# Designing a minibinder for translation initiation factor IF-3

The target is translation initiation factor IF-3: MQIKKNRINKSITAKEVRLVDQNGNMVGVVAIEQALESAQNVDLDLVEIVPDLTPPVCKILDYSKQKYDAKKKASEAKKKQKILTIKEIKLGPNIGDHDYETKLRQARDFLRHGHRIKITMKFRGRELINTEIGLEKLERLIKDTEDIAKVELAPKQEGNQYFLALIAK

The starting minibinder, our first template, is: GEESEEEIEELEIEIFEAEEQLSVLIQYFREFLRNGDEKSNEKEMKRAIELIEEYEKMIEELREKAKNQ

In silico complex, binder last:
Amino acid sequence: MQIKKNRINKSITAKEVRLVDQNGNMVGVVAIEQALESAQNVDLDLVEIVPDLTPPVCKILDYSKQKYDAKKKASEAKKKQKILTIKEIKLGPNIGDHDYETKLRQARDFLRHGHRIKITMKFRGRELINTEIGLEKLERLIKDTEDIAKVELAPKQEGNQYFLALIAK
Amino acid sequence: GEESEEEIEELEIEIFEAEEQLSVLIQYFREFLRNGDEKSNEKEMKRAIELIEEYEKMIEELREKAKNQ
Repeated sequence: MQIKKNRINKSITAKEVRLVDQNGNMVGVVAIEQALESAQNVDLDLVEIVPDLTPPVCKILDYSKQKYDAKKKASEAKKKQKILTIKEIKLGPNIGDHDYETKLRQARDFLRHGHRIKITMKFRGRELINTEIGLEKLERLIKDTEDIAKVELAPKQEGNQYFLALIAK
Repeated sequence: GEESEEEIEELEIEIFEAEEQLSVLIQYFREFLRNGDEKSNEKEMKRAIELIEEYEKMIEELREKAKNQ
């Protein structure tokens, strides 16, 4: 799967689109003509963000600003050059007690050896409905390692994942 | 050098754009589920989940490519 250049405005070929307005609100399925008019009414662009759905998802936004922000973010990422020794541990939100203890032992071993660890919890499918159960598992891990570690990054949700970073005391 | 840094920058732009697309796709999926539309085609829900996974795989591949530059 490759990133395709976004179709904008009249380049959008679909007859109906699922519209996200300029405030980020999901409006629903509308005719392409209505979506284009809505974008023109606020002097913005209609951008086909997710072409792979039927109808495709389009968002009203300033396309020039989006491209500028992307380039700015990339330039900031370029400035980060140091690679820290970080061990990744993946933890499922519905992990059972035995597997949890295995992951905990692994985390404690990495921390004892001076590594920084990144805990990643990925939610799949219907798990996205209730992410609270996953947060509870991450908080348990923090408590179970507090004797040898401190929290470098508190649990943070990004997309369909939670992240937690721990560093040895 | 300088050409490698431009390739990394282009990859980071691609990653940023893919993450924005994934964010919108996840918003669509959550709205679909939150509305409790049990009459919705299970095929549509399965398709959205598959797309989320495809975007995640693509982003991971791009990040690995950027890391290896």

All structures and outcomes here are computed predictions, untested by experiment.

## 1. What does Y28→N/E31→L do?

In the binder's first helix, Y28 rests against target R18 and L53, and E31 against target M26. The pair is predicted to be strongly deleterious, so the template stays. The mutant has no reliable docked position. Losing the large tyrosine ring is a plausible cause, though the two substitutions cannot be separated.

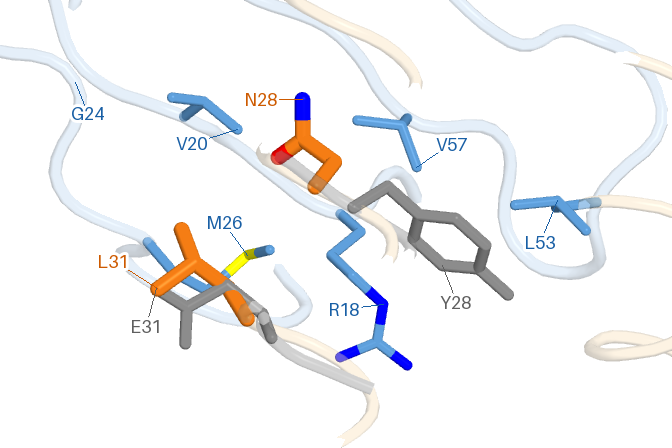
Y28→N/E31→L near target R18, M26 and L53, with old side chains gray, new ones orange and target residues blue. Each close-up shows one of several predicted models, with close polar atoms joined by dashes; only those that persist from model to model count as bonds in the text.

## 2. How does E9→Y fare?

E9, in helix 1, touches target A74 and hydrogen-bonds to target S75. Tyrosine is predicted to boost binding, and this mutant becomes the template. The hydrogen bond goes, but Y9 lies against both residues. Their small side chains probably leave room for a ring to bury more surface.

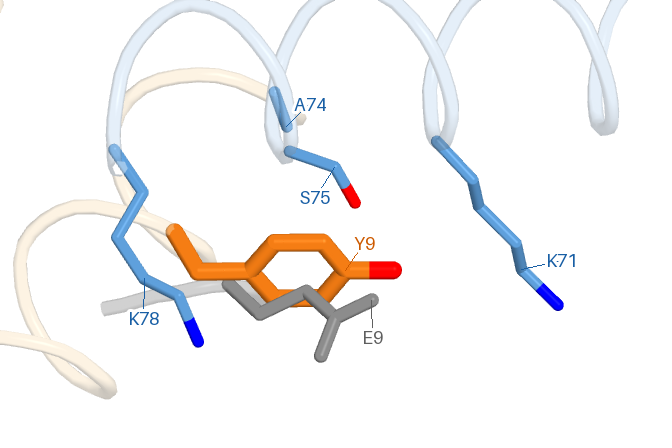
E9→Y beside target K71, A74, S75 and K78.

## 3. What happens with E54→D?

E54, in helix 2, contacts target M1. The substitution is predicted to be neutral and is not kept. Aspartate still reaches M1, so the extra length of glutamate seems dispensable.

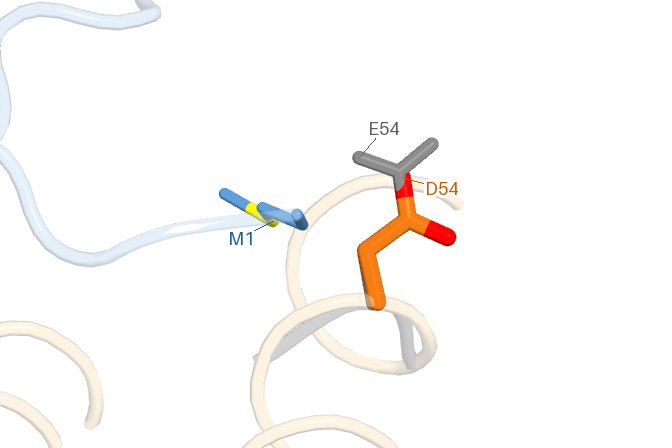
E54→D beside target M1.

## 4. And with E54→Q?

This removes the charge from the same contact with target M1. Predicted binding holds steady, and the template keeps E54. Glutamine also touches M1, suggesting that charge matters little here.

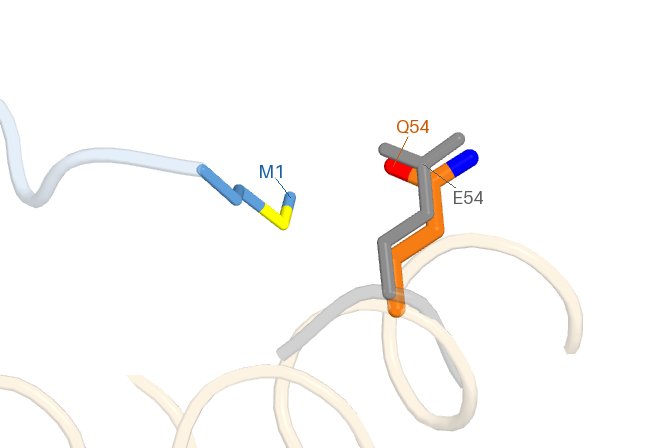
E54→Q beside target M1.

## 5. What comes of Q21→R/E31→W?

Along helix 1, Q21 meets target I49 and E31 meets target M26. The predicted effect is positive, and both substitutions enter the template.

R21 packs against target I3 and I49, and hydrogen-bonds to target N6 and the backbones of K4 and I49. W31 covers target M26 and G28. Arginine offers reach and several hydrogen-bond donors, while tryptophan can lie flat over a glycine. Either or both could explain the gain.

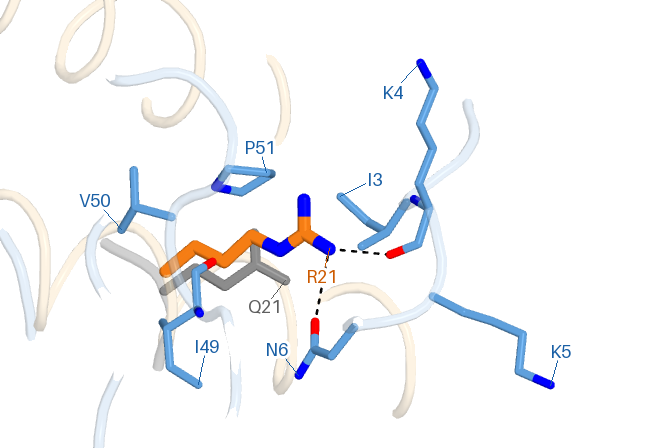
Q21→R among target I3, K4, N6 and I49.

## 6. Does G1→S/E12→F change anything?

G1, at the binder's tip, has no lasting target contact, while E12 in helix 1 sits against target A74 and A77. The mutant is predicted to be neutral and is set aside. S1 stays unengaged. F12 additionally reaches target K78 and Q81, but binder F16 shifts off target D69 and A70, perhaps canceling any benefit.

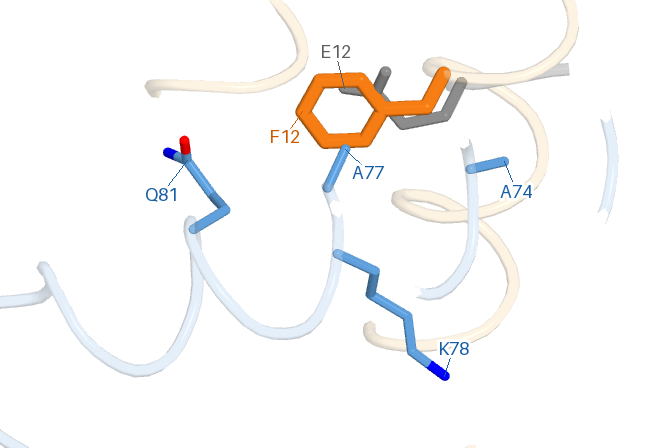
E12→F beside target A74, A77, K78 and Q81.

## 7. What about E12→K/E61→A?

E12 contacts target A74 and A77, and E61 in helix 2 only grazes target M1. Together the substitutions are predicted to diminish binding sharply, and neither is kept. K12 retains only A74, and A61 makes no steady contact. Since phenylalanine was tolerated at 12, the likelier problem is a positive charge facing a lysine-rich target helix, although E61→A may contribute.

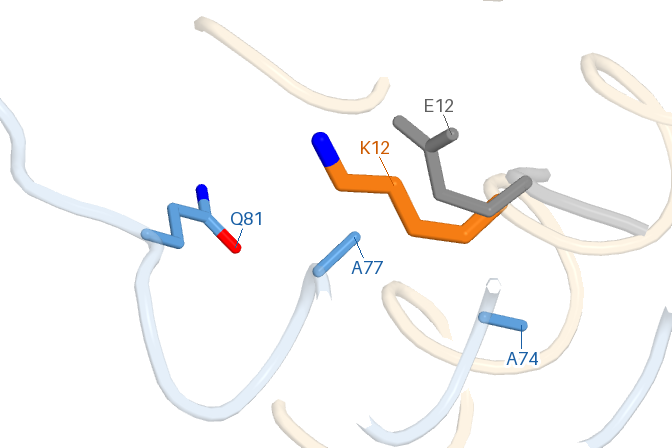
E12→K beside target A74, A77 and Q81.

## 8. How does E17→Y/R34→Q turn out?

In helix 1, E17 forms a salt bridge with target K67, while R34 has no stable partner on the target. This mutant is predicted to be beneficial and takes over as the template. Y17 settles against target Q66 and A70, and Q34 stays out of contact. A ring over alanine may be worth more than an exposed salt bridge, though neither substitution is tested alone.

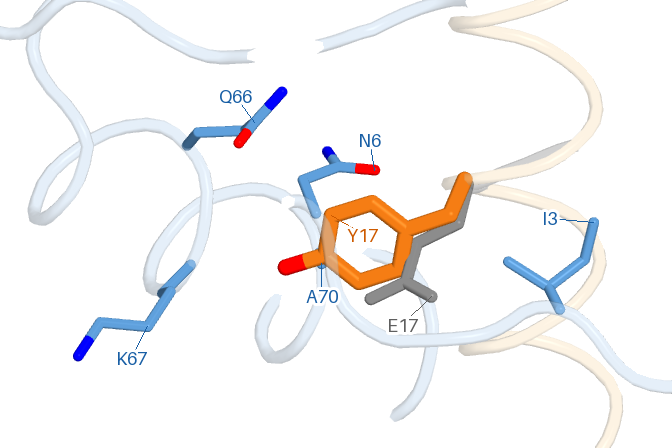
E17→Y near target Q66, K67 and A70.

## 9. Does Q27→Y/E60→A make a difference?

Q27, in helix 1, touches target M26 and hydrogen-bonds to the backbone of target G24. E60, in helix 2, has no regular contact. Predicted binding is about the same, so the template stands. A60 remains unengaged, while Y27 keeps the old interactions and adds target V20 and a hydrogen bond to the M26 backbone. It is unclear why these bring no gain.

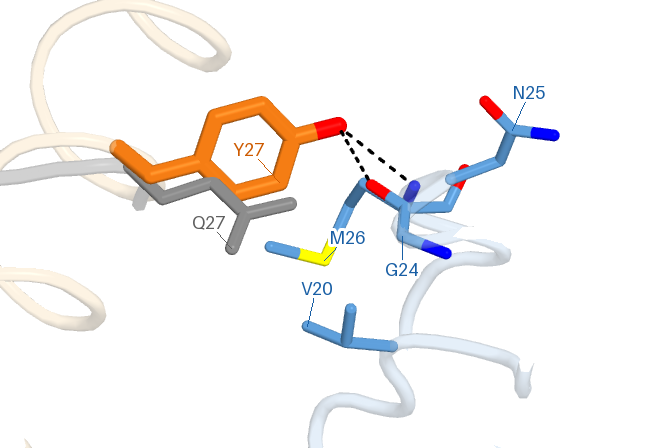
Q27→Y beside target V20, G24 and M26.

## 10. What is the effect of E5→L/A48→M?

E5, early in helix 1, leans on target K78, and A48 in helix 2 makes no steady contact. The pair is predicted to boost binding and is carried into the template.

L5 spreads across target K78, Q81 and K82, whose long side chains offer nonpolar stems, and M48 reaches target L53. Binder R21 also trades its hydrogen bond to target K4 for a salt bridge with target D52. Added hydrophobic contact at two separate sites probably helps, but the credit cannot be divided.

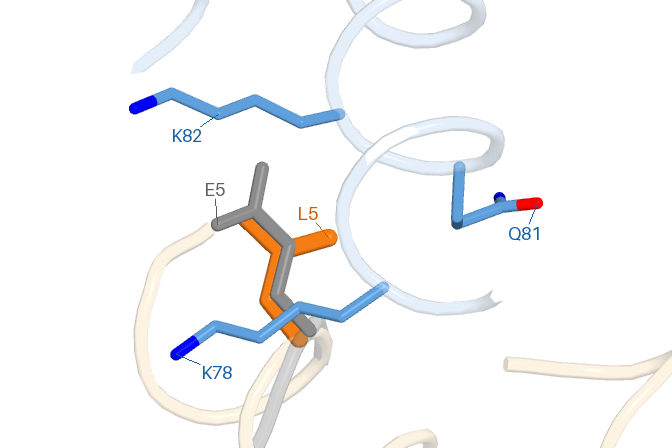
E5→L beside target K78, Q81 and K82.

## 11. Where does E12→F/F16→Y lead?

One turn apart in helix 1, E12 contacts target A74 and A77, and F16 contacts target D69 and A70. The predicted effect is negligible, leaving the template as it is. F12 covers the same alanines, and Y16 adds target K73, while binder L5 loses target Q81. The rings seem mostly to reproduce existing packing.

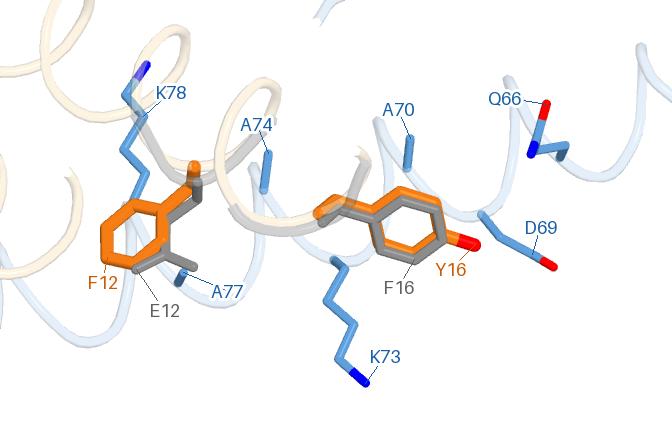
E12→F/F16→Y along target D69, A70, K73, A74 and A77.

## 12. What does E10→L/E12→F bring?

E10, in helix 1, has no persistent target contact, and E12 lies on target A74 and A77. This mutant is predicted to be neutral and is not adopted. L10 finds no partner, and F12 again meets the two alanines, so the added hydrophobic surface apparently covers little that is new.

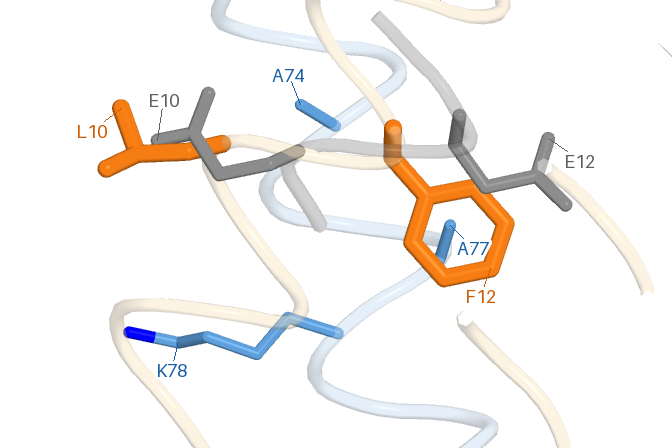
E10→L/E12→F near target A74, A77 and K78.

## 13. How does F16→L compare?

F16 presents its ring to target D69 and A70. Leucine is predicted to be deleterious, so the template retains phenylalanine. L16 touches target A70, K73 and A74 but loses D69. A flat ring probably fits this stretch of helix better than a smaller, branched side chain.

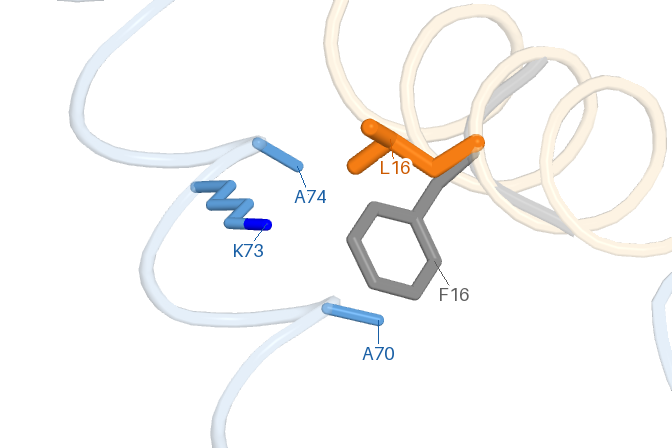
F16→L beside target A70, K73 and A74.

## 14. What follows from E12→F/V24→T?

E12 faces target A74 and A77, while V24, farther along helix 1, contacts target I49. Predicted binding barely moves, and the template is unchanged. F12 keeps both alanines, and T24 touches target I49 and V50. Threonine's valine-like shape likely lets it fill the same space.

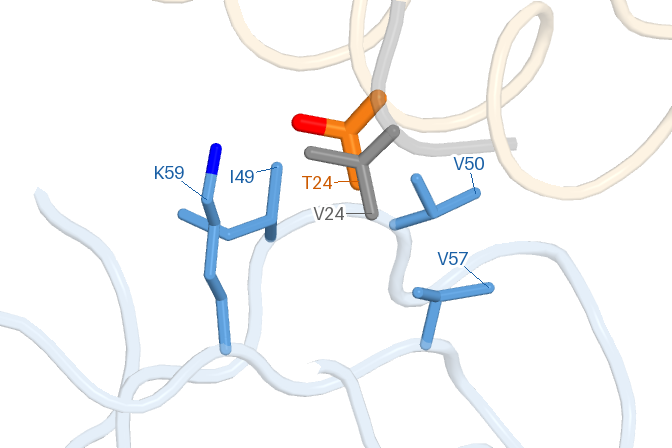
V24→T near target I49, V50 and V57.

## 15. How does E10→L/F16→Y perform?

E10 lacks a steady target partner, whereas F16 sits on target D69 and A70. The combination is predicted to be neutral and is dropped. L10 again contacts nothing consistently. Y16 holds both contacts and adds target K73, which fits the idea that the ring is what counts.

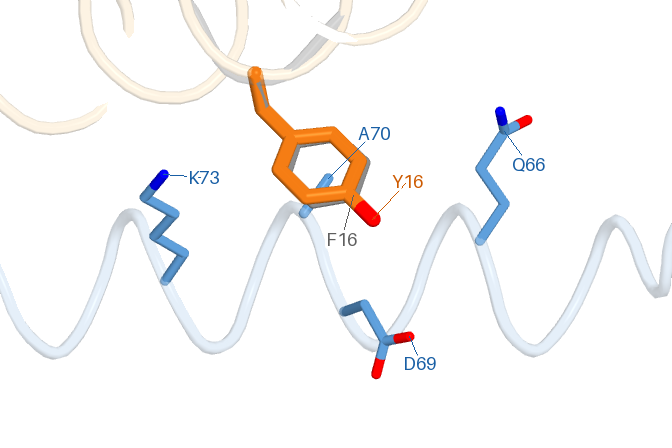
F16→Y beside target D69, A70 and K73.

## 16. What happens with E6→L/L51→N?

E6, in helix 1, makes a salt bridge with target K78, and L51, in helix 2, nestles against target D52 and L53. The predicted effect is strongly negative, and the template keeps both residues. Neither replacement holds a target contact. Leucine cannot pair with a charge, and asparagine is a poor match for a hydrophobic neighbor, so either loss could be responsible.

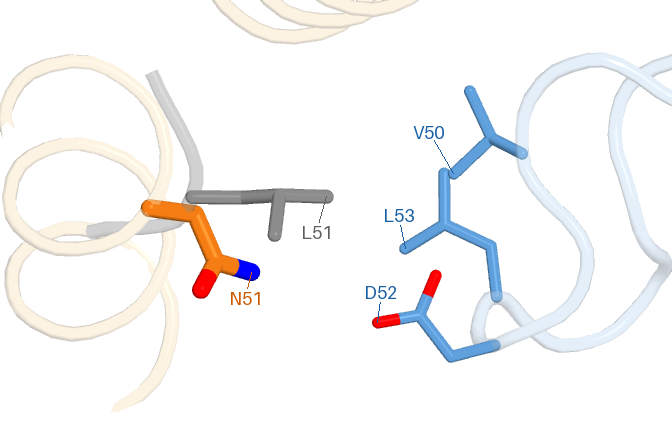
L51→N near target V50, D52 and L53.

## 17. What does F16→Y do alone?

Here the only change is a hydroxyl on the ring that contacts target D69 and A70. It is predicted to be neutral, and F16 stays. Y16 touches the same two residues, so the hydroxyl appears to add little.

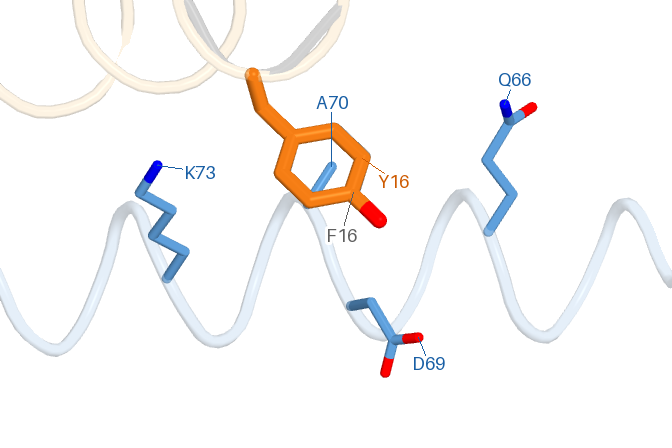
F16→Y near target Q66, D69, A70 and K73.

## 18. What comes of L5→V/V24→P?

In helix 1, L5 spans target K78, Q81 and K82, and V24 touches target I49. This mutant is predicted to diminish binding greatly and is discarded. V5 loses Q81. P24 still meets I49, but binder R21 loses its salt bridge to target D52. Proline lacks the backbone hydrogen a helix needs, so distortion is a likely cause, though the shorter valine may share the blame.

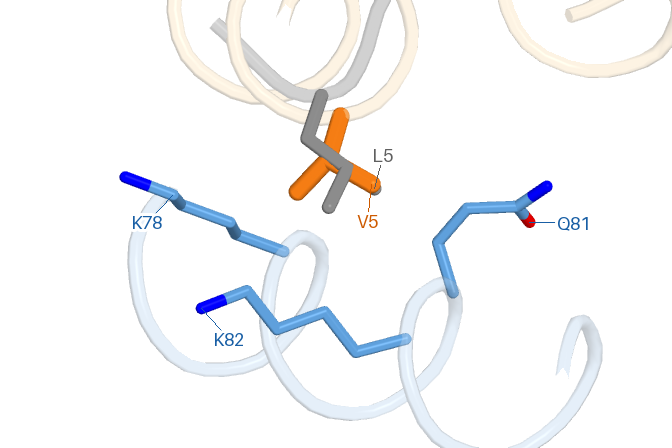
L5→V beside target K78, Q81 and K82.

## What does IF-3 want from a binder?

The best design is mutant 10, which carries E5→L/E9→Y/E17→Y/Q21→R/E31→W/R34→Q/A48→M and is predicted to bind far better than the starting sequence.

Its sequence is: GEESLEEIYELEIEIFYAEERLSVLIQYFRWFLQNGDEKSNEKEMKRMIELIEEYEKMIEELREKAKNQ

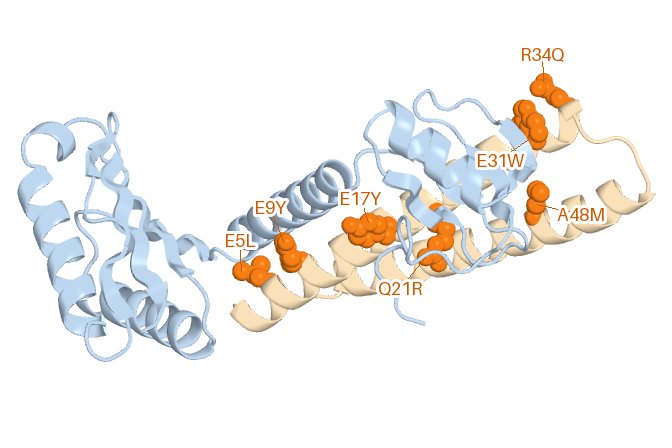
The final complex, with the target pale blue, the binder pale orange and side chains that differ from the start as orange spheres.

Along the target helix from Q66 to K82, the predictions favor rings over its small residues: tyrosine at binder position 9, phenylalanine or tyrosine at 16, and probably tyrosine at 17. Binder L5 and I13 extend this packing, and E6 and E19 pair with target lysines.

On the target's strands and loops, the favored design uses arginine at 21 to reach the I49 backbone and D52, and aromatics at 28 and 31 around M26. Hydrophobic residues at 48 and 51 meet target L53. Apart from Y9, the retained substitutions arrived in pairs, so their individual contributions remain uncertain.

The predictions argue against leucine at 16. With less certainty, because each came with a second substitution, they also disfavor lysine at 12, proline at 24, asparagine at 28 or 51, and losing the acid at 6. The changes tried at 10, 27 and 54, and phenylalanine at 12, bring no predicted gain, even where they add contacts.